# Variants of a minibinder against ribosomal protein eL30

The starting design was a 72-residue minibinder that laid two helices across a helical surface of its target, the eukaryotic large ribosomal subunit protein eL30. All structures and outcomes here were computed, and experiments might show otherwise.

Target sequence: MAKKSKKNAGDNINAKLQLVMKSGKYQFGRKSCLKALRTGKGKLVVVSSNCPPIQRSVIEYYAMLSKCGVHDYHGDNNDLGTACGKLFRISCLIITDVGDSDIIKTNE

Starting binder: SPSRAEIQRMMEEAFALFMKVARRLMKAAEGDPELDRLVRRLLKAVMTFLVDLYHRLMGGEEDLGENPNDDD

Predicted complex (target, then binder):
Amino acid sequence: MAKKSKKNAGDNINAKLQLVMKSGKYQFGRKSCLKALRTGKGKLVVVSSNCPPIQRSVIEYYAMLSKCGVHDYHGDNNDLGTACGKLFRISCLIITDVGDSDIIKTNE
Amino acid sequence: SPSRAEIQRMMEEAFALFMKVARRLMKAAEGDPELDRLVRRLLKAVMTFLVDLYHRLMGGEEDLGENPNDDD
């Protein structure tokens, strides 16, 4: 019974992302993600399922060092772009201020 | 004589192996602040080297994310 695969992965994170887009601070793209991670300003990185492997590895590395979480979005860069309310594809984004969203868990 | 595709694949494997080792070293250094500091210094040096090597081997590509969303 695969009842969790379609609802929990997509619907919860999408609503939380939308609230970040309304009330938080964020940056899109590899350069912005890496810059925020190197300066310690990143709170959470979200990567699409088709993010290029080396780009993902570098992001995950810097996130590991800065103790910034990485969320593997269960959708491609089209899906992630749409989830953020944008008209362009997003392979990765970094949240620097969650605003009113509870997208970040406290069990880090 | 390796093709561009072969170089890309080799570098992807190198980064993946590095991450596997990096996670293990970070876990092994938990609870030992001096070892943690030394491991972090080593890992940063190796990651910087791998990124530079990748850019040199792929020469004609300036970066992985050339679309406009990298700058916003």

Binder helix 1 ran along the target from P53 to L65, and helix 2 lay beside it against target I54, V58, Y61, Y62 and L65. A trailing binder loop reached target R30, F88 and R89. Each round applied one or two swaps to the current lead, the best binder so far.

## Round 1: M19→H

M19, in helix 1, rested against target S57, E60 and Y61. With M19→H, the binder was predicted to rank far below the starting design. No reliable pose emerged, suggesting that a rigid, polar ring could not replace flexible, nonpolar methionine here.

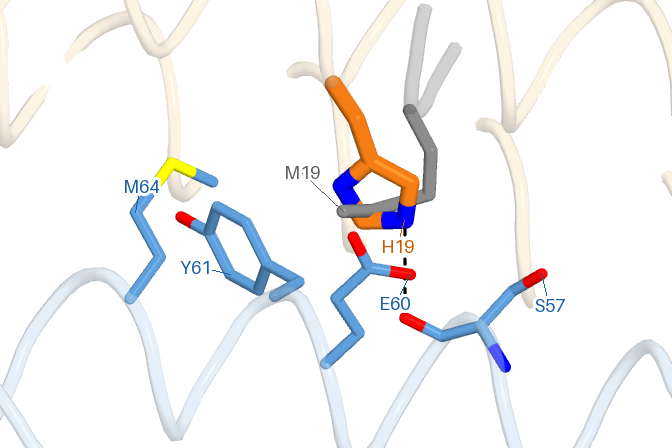
M19→H, with the old side chain gray, the new one orange and target S57, E60, Y61 and M64 blue. Each close-up shows one of several predicted models, with close polar atoms joined by dashes; a bond that most other predictions lack is treated as absent in the text.

## Round 2: F18→M + R23→K

In helix 1, F18 touched target Y61 and R23 formed a salt bridge with target E60. The variant's predicted binding was judged worse than the current lead's. In a shifted pose, M18 still met target Y61, while K23 lay against target M64 without the bridge. Losing either the charge pair or the aromatic ring may have been responsible.

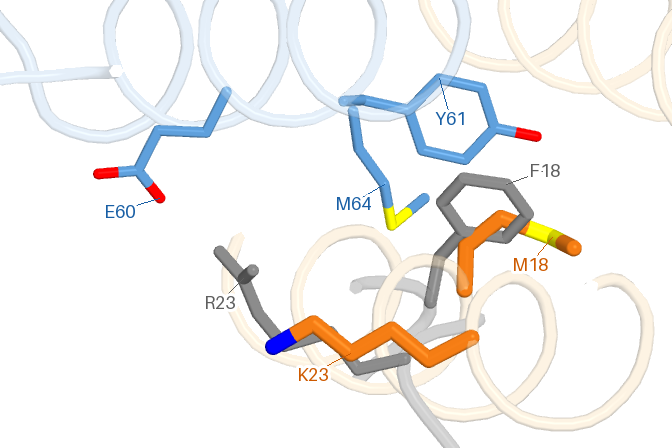
F18→M + R23→K beside target E60, Y61 and M64.

## Round 3: F15→I

F15, in helix 1, covered target I54, S57 and V58. F15→I was expected to render the binder far less potent at binding. The variant could not be placed with confidence; shorter, branched isoleucine probably failed to fill the space of the phenyl ring.

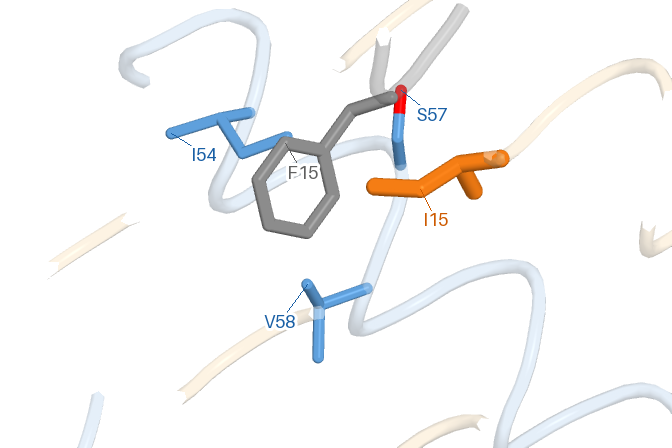
F15→I beside target I54, S57 and V58.

## Round 4: E12→D + F15→Y

E12 lay against target P53 and I54, one helical turn from binder F15 and its contacts with target I54, S57 and V58. The pair yielded a binder modelled to grip far less firmly than the current lead. Its pose was uncertain. Burying a tyrosine hydroxyl may have been costly, although the shorter aspartate could also have contributed.

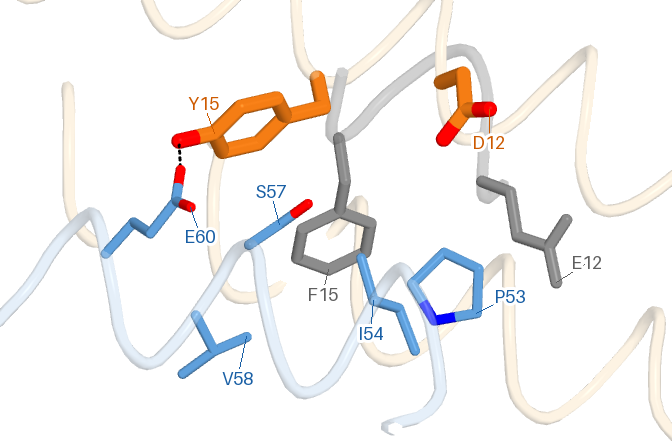
E12→D + F15→Y near target P53, I54, S57 and V58.

## Round 5: M47→I + D70→A

M47, in helix 2, contacted target V58, Y61 and Y62, while loop residue D70 grazed target F28 through K31. In the model, these swaps made the binder much less sticky. The pose moved, I47 retained only target Y61, and A70 met target F88 as binder N69 lost it. Isoleucine's shorter reach was a plausible cause, though not isolated.

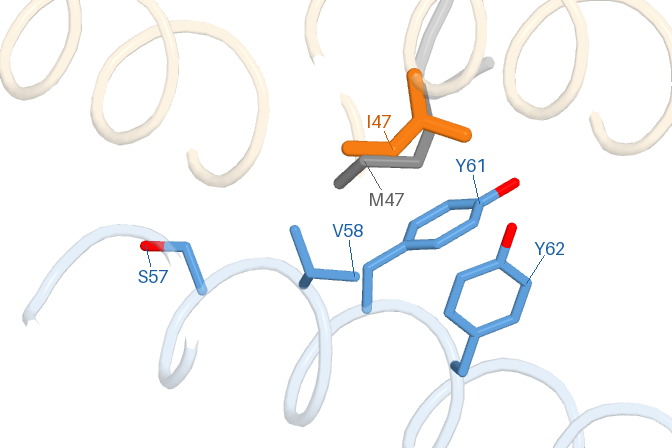
M47→I near target V58, Y61 and Y62.

## Round 6: A16→L + L64→H

A16, in helix 1, had no stable target contact, and loop residue L64 brushed target R30, I54 and Q55. With both swaps, the binder ranked above the starting design in predicted binding and became the current lead. L16 skimmed target S57, H64 made no lasting contact, and binder R23 gained packing against target M64. These small changes did not clearly explain the gain.

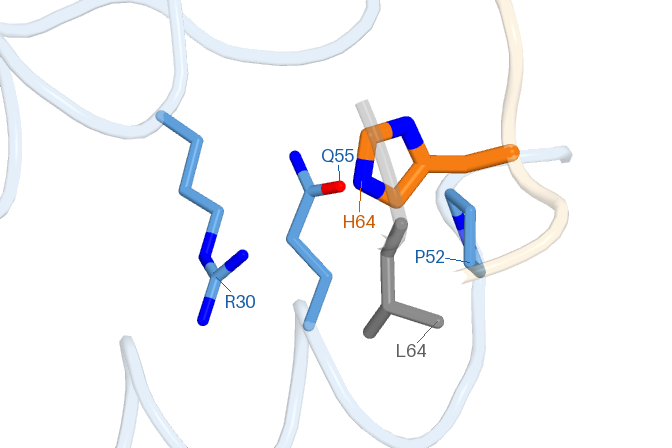
L64→H near target R30, P52 and Q55, with the old binder laid onto the new pose.

## Round 7: E62→Y

Loop residue E62 formed a salt bridge with target R30. The variant's computed binding was judged about equivalent, and the current lead was kept. The binder shifted and its new tyrosine leaned on target R30, so ring packing may have offset the lost charge pair.

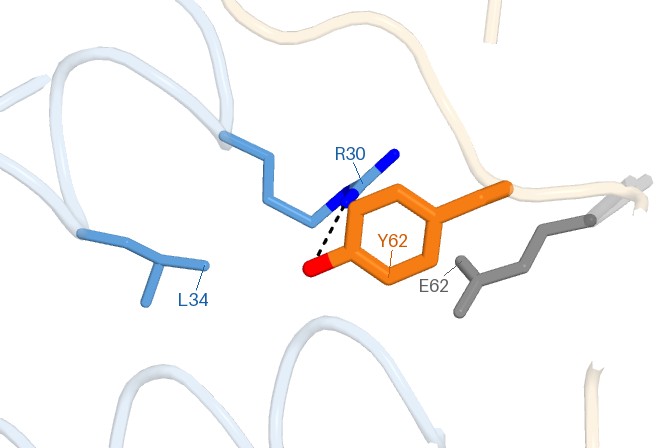
E62→Y near target R30 and L34, with the old binder laid onto the new pose.

## Round 8: D71→F

D71, near the loop's end, had no regular partner on the target. D71→F was predicted to render the binder more potent at binding and was carried forward. In a changed pose, F71 settled against target F28, G29 and F88, probably burying nonpolar surface that suited aspartate poorly.

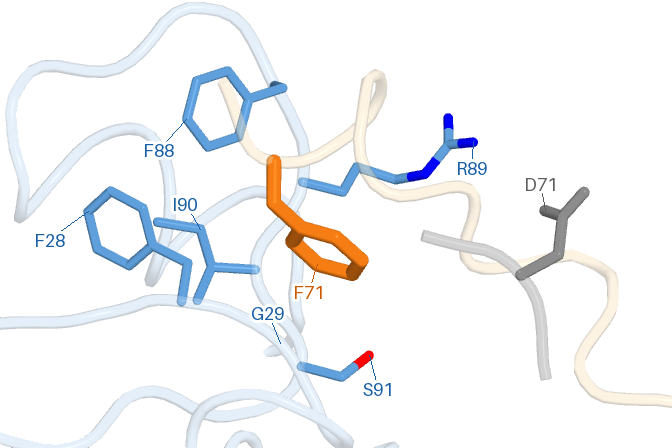
D71→F near target F28, G29 and F88, with the old binder laid onto the new pose.

## Round 9: F15→E + R40→W

F15 sat on target I54, S57 and V58, while R40, in helix 2, touched target L65 and hydrogen-bonded to its backbone. The swaps yielded a binder expected to grip far less firmly than the current lead. No dependable pose was found. A charge on this largely nonpolar patch was a likely cause, consistent with the other F15 swaps, but W40 may have shared the blame.

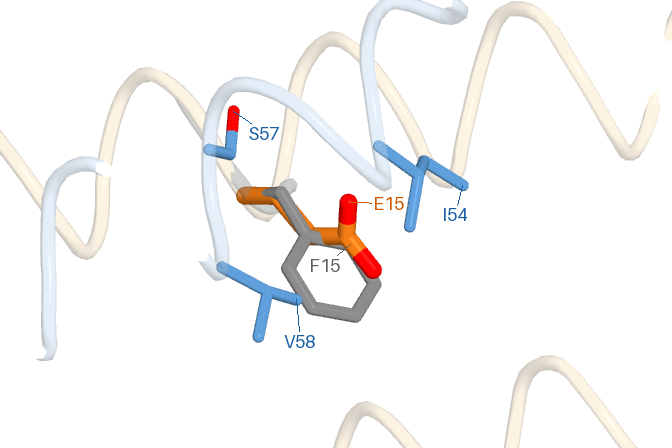
F15→E near target I54, S57 and V58, with the variant laid onto the earlier pose.

## Round 10: D63→Q + E66→N

Neither loop residue held a steady target contact in the current lead. As modelled, the swaps left the binder about as sticky as before, and they were not kept. Both amides also stayed free of the target, which probably explained the indifference.

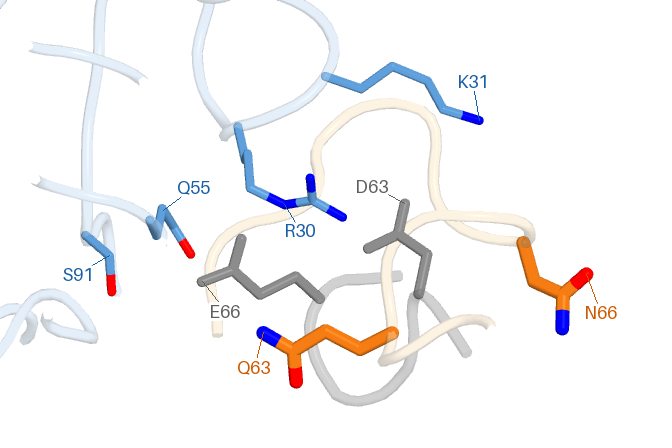
D63→Q + E66→N with target R30, K31, Q55 and S91.

## Round 11: Q8→Y + E66→Y

Q8, in helix 1, grazed target I54, and E66 was unengaged. With these swaps, the binder was predicted to rank far below the current lead. The pose shifted: Y8 pressed on target I54, Y66 brushed target R30 and Q55, and binder M19 gained target S57 while binder R23 lost target M64. The bulk of Y8 may have displaced helix 1, though it was not tested alone.

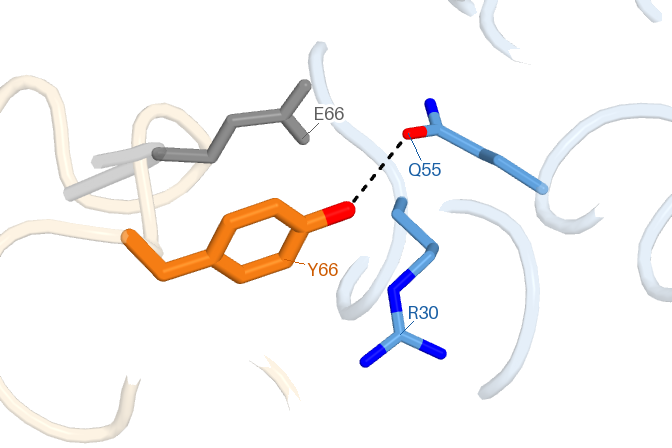
E66→Y near target R30 and Q55, with the old binder laid onto the new pose.

## Round 12: M11→L

M11, in helix 1, made only glancing contact with target I54. The variant's predicted binding was judged worse than the current lead's. L11 touched the same residue just as lightly, so the contacts offered no explanation.

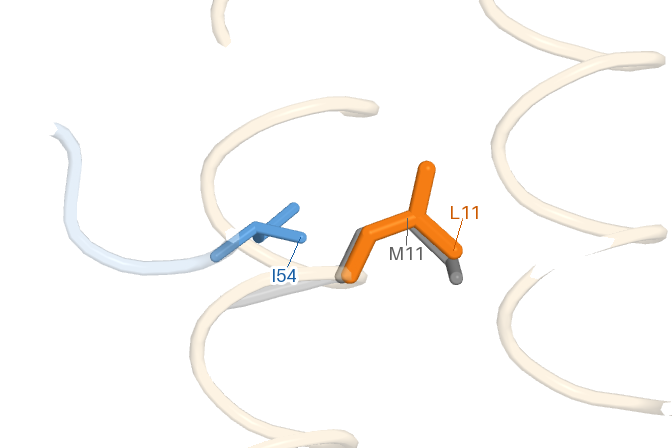
M11→L beside target I54.

## Round 13: R40→Q + E66→Y

R40 held target L65 through packing and a hydrogen bond to its backbone; E66 had no stable partner. The pair was expected to render the binder less potent at binding. Q40 only skimmed target Y61 and L65, and Y66 stayed unengaged. The hold on target L65 had apparently been lost without compensation.

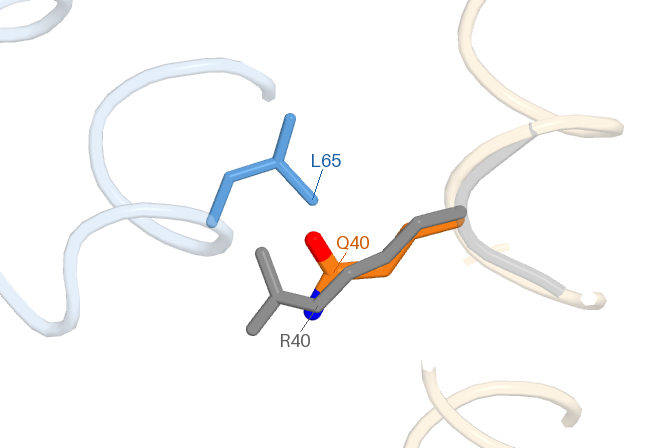
R40→Q beside target L65.

## Round 14: E66→K + D70→E

In the loop, E66 was free and D70 lightly touched target R89. The swaps yielded a binder modelled to grip about as firmly, leaving the current lead in place. Neither new residue engaged the target, suggesting that charge at binder position 66 mattered little.

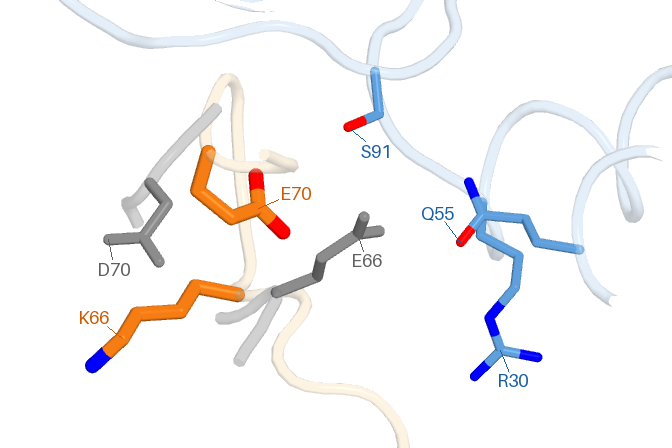
E66→K + D70→E with target R30, Q55 and S91.

## Round 15: R40→M + D63→W

R40 touched target L65 and bonded to its backbone, whereas D63 lacked a steady contact. In the prediction, the swaps made the binder less sticky than the current lead. M40 kept the packing but lost the hydrogen bond. W63 met target R30, I54 and V58, and binder F71 gained a backbone hydrogen bond with target R89. The lost bond, or the cost of accommodating tryptophan, may have outweighed these additions.

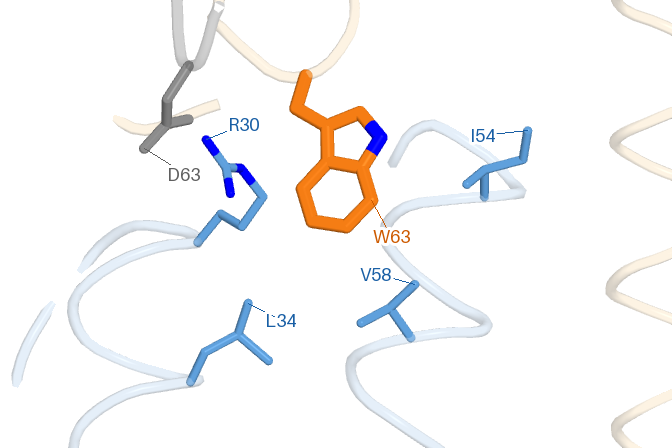
D63→W near target R30, I54 and V58, with the old binder laid onto the new pose.

## Round 16: R23→H

R23 paired with target E60 and lay against target M64. With R23→H, predicted binding ranked far below that of the current lead. No trustworthy pose remained. Histidine, shorter and mostly neutral, probably could not sustain the salt bridge, which the lysine variant had also lost.

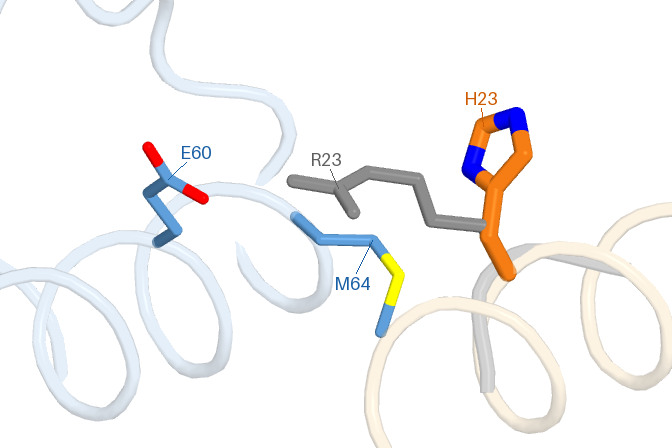
R23→H near target E60 and M64, with the variant laid onto the earlier pose.

## Round 17: H64→L + E66→Y

Neither H64, which reverted here to the starting leucine, nor E66 had a stable target contact. The variant's predicted binding was judged better, and it became the current lead. In a shifted pose, L64 covered target I54 and V58, Y66 met target Y61 and Y62, and binder D63 and L64 made backbone hydrogen bonds to target R30. Binder M26 and R40 let go of target L65. The loop's new packing probably outweighed those losses. Y66 had found little contact alongside H64, so the swaps may have cooperated.

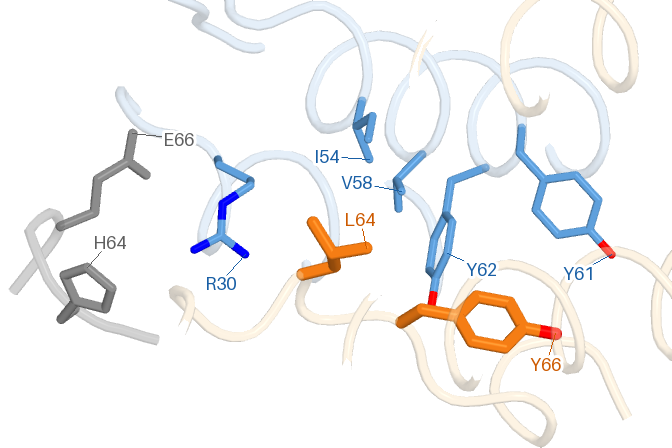
H64→L + E66→Y near target R30, I54, V58, Y61 and Y62, with the old binder laid onto the new pose.

## Final design: A16→L + E66→Y + D71→F

The round 17 variant was the best overall, with a confidently modelled interface and far better predicted binding than the start. Its F71 now lay against target R38, Y62, L65 and S66, away from the patch it had met in round 8.

Final binder: SPSRAEIQRMMEEAFLLFMKVARRLMKAAEGDPELDRLVRRLLKAVMTFLVDLYHRLMGGEEDLGYNPNDFD

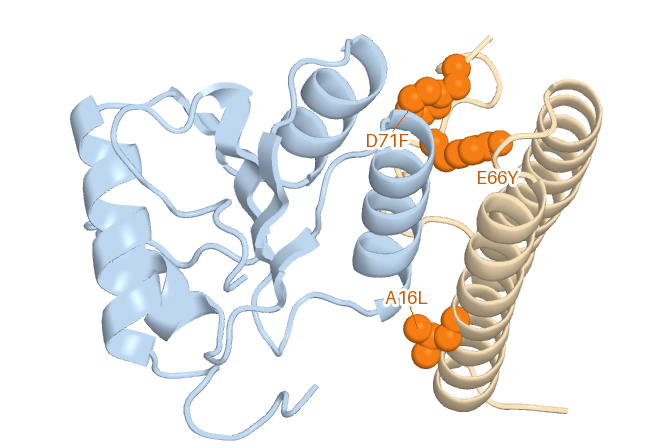
The final complex, with the target pale blue, the binder pale orange and side chains that differ from the start as orange spheres.

## What the predictions favored

The predictions favored nonpolar cover over target I54, V58, Y61 and Y62, flanked by a salt bridge to target E60. The clearest needs lay in binder helix 1: a phenyl ring at 15, flexible methionine at 19 and long, positive arginine at 23. Methionine was also preferred at 11 and, on evidence from a paired swap, at 47. In the binder loop, phenylalanine at 71 was favored, as was leucine at 64 together with tyrosine at 66.

The predictions argued against isoleucine at binder position 15 and histidine at 19 or 23. Paired swaps also cautioned against polar groups at 15, bulk at 8 and replacing R40 while it held target L65. Altering charges on unengaged loop residues brought no predicted benefit.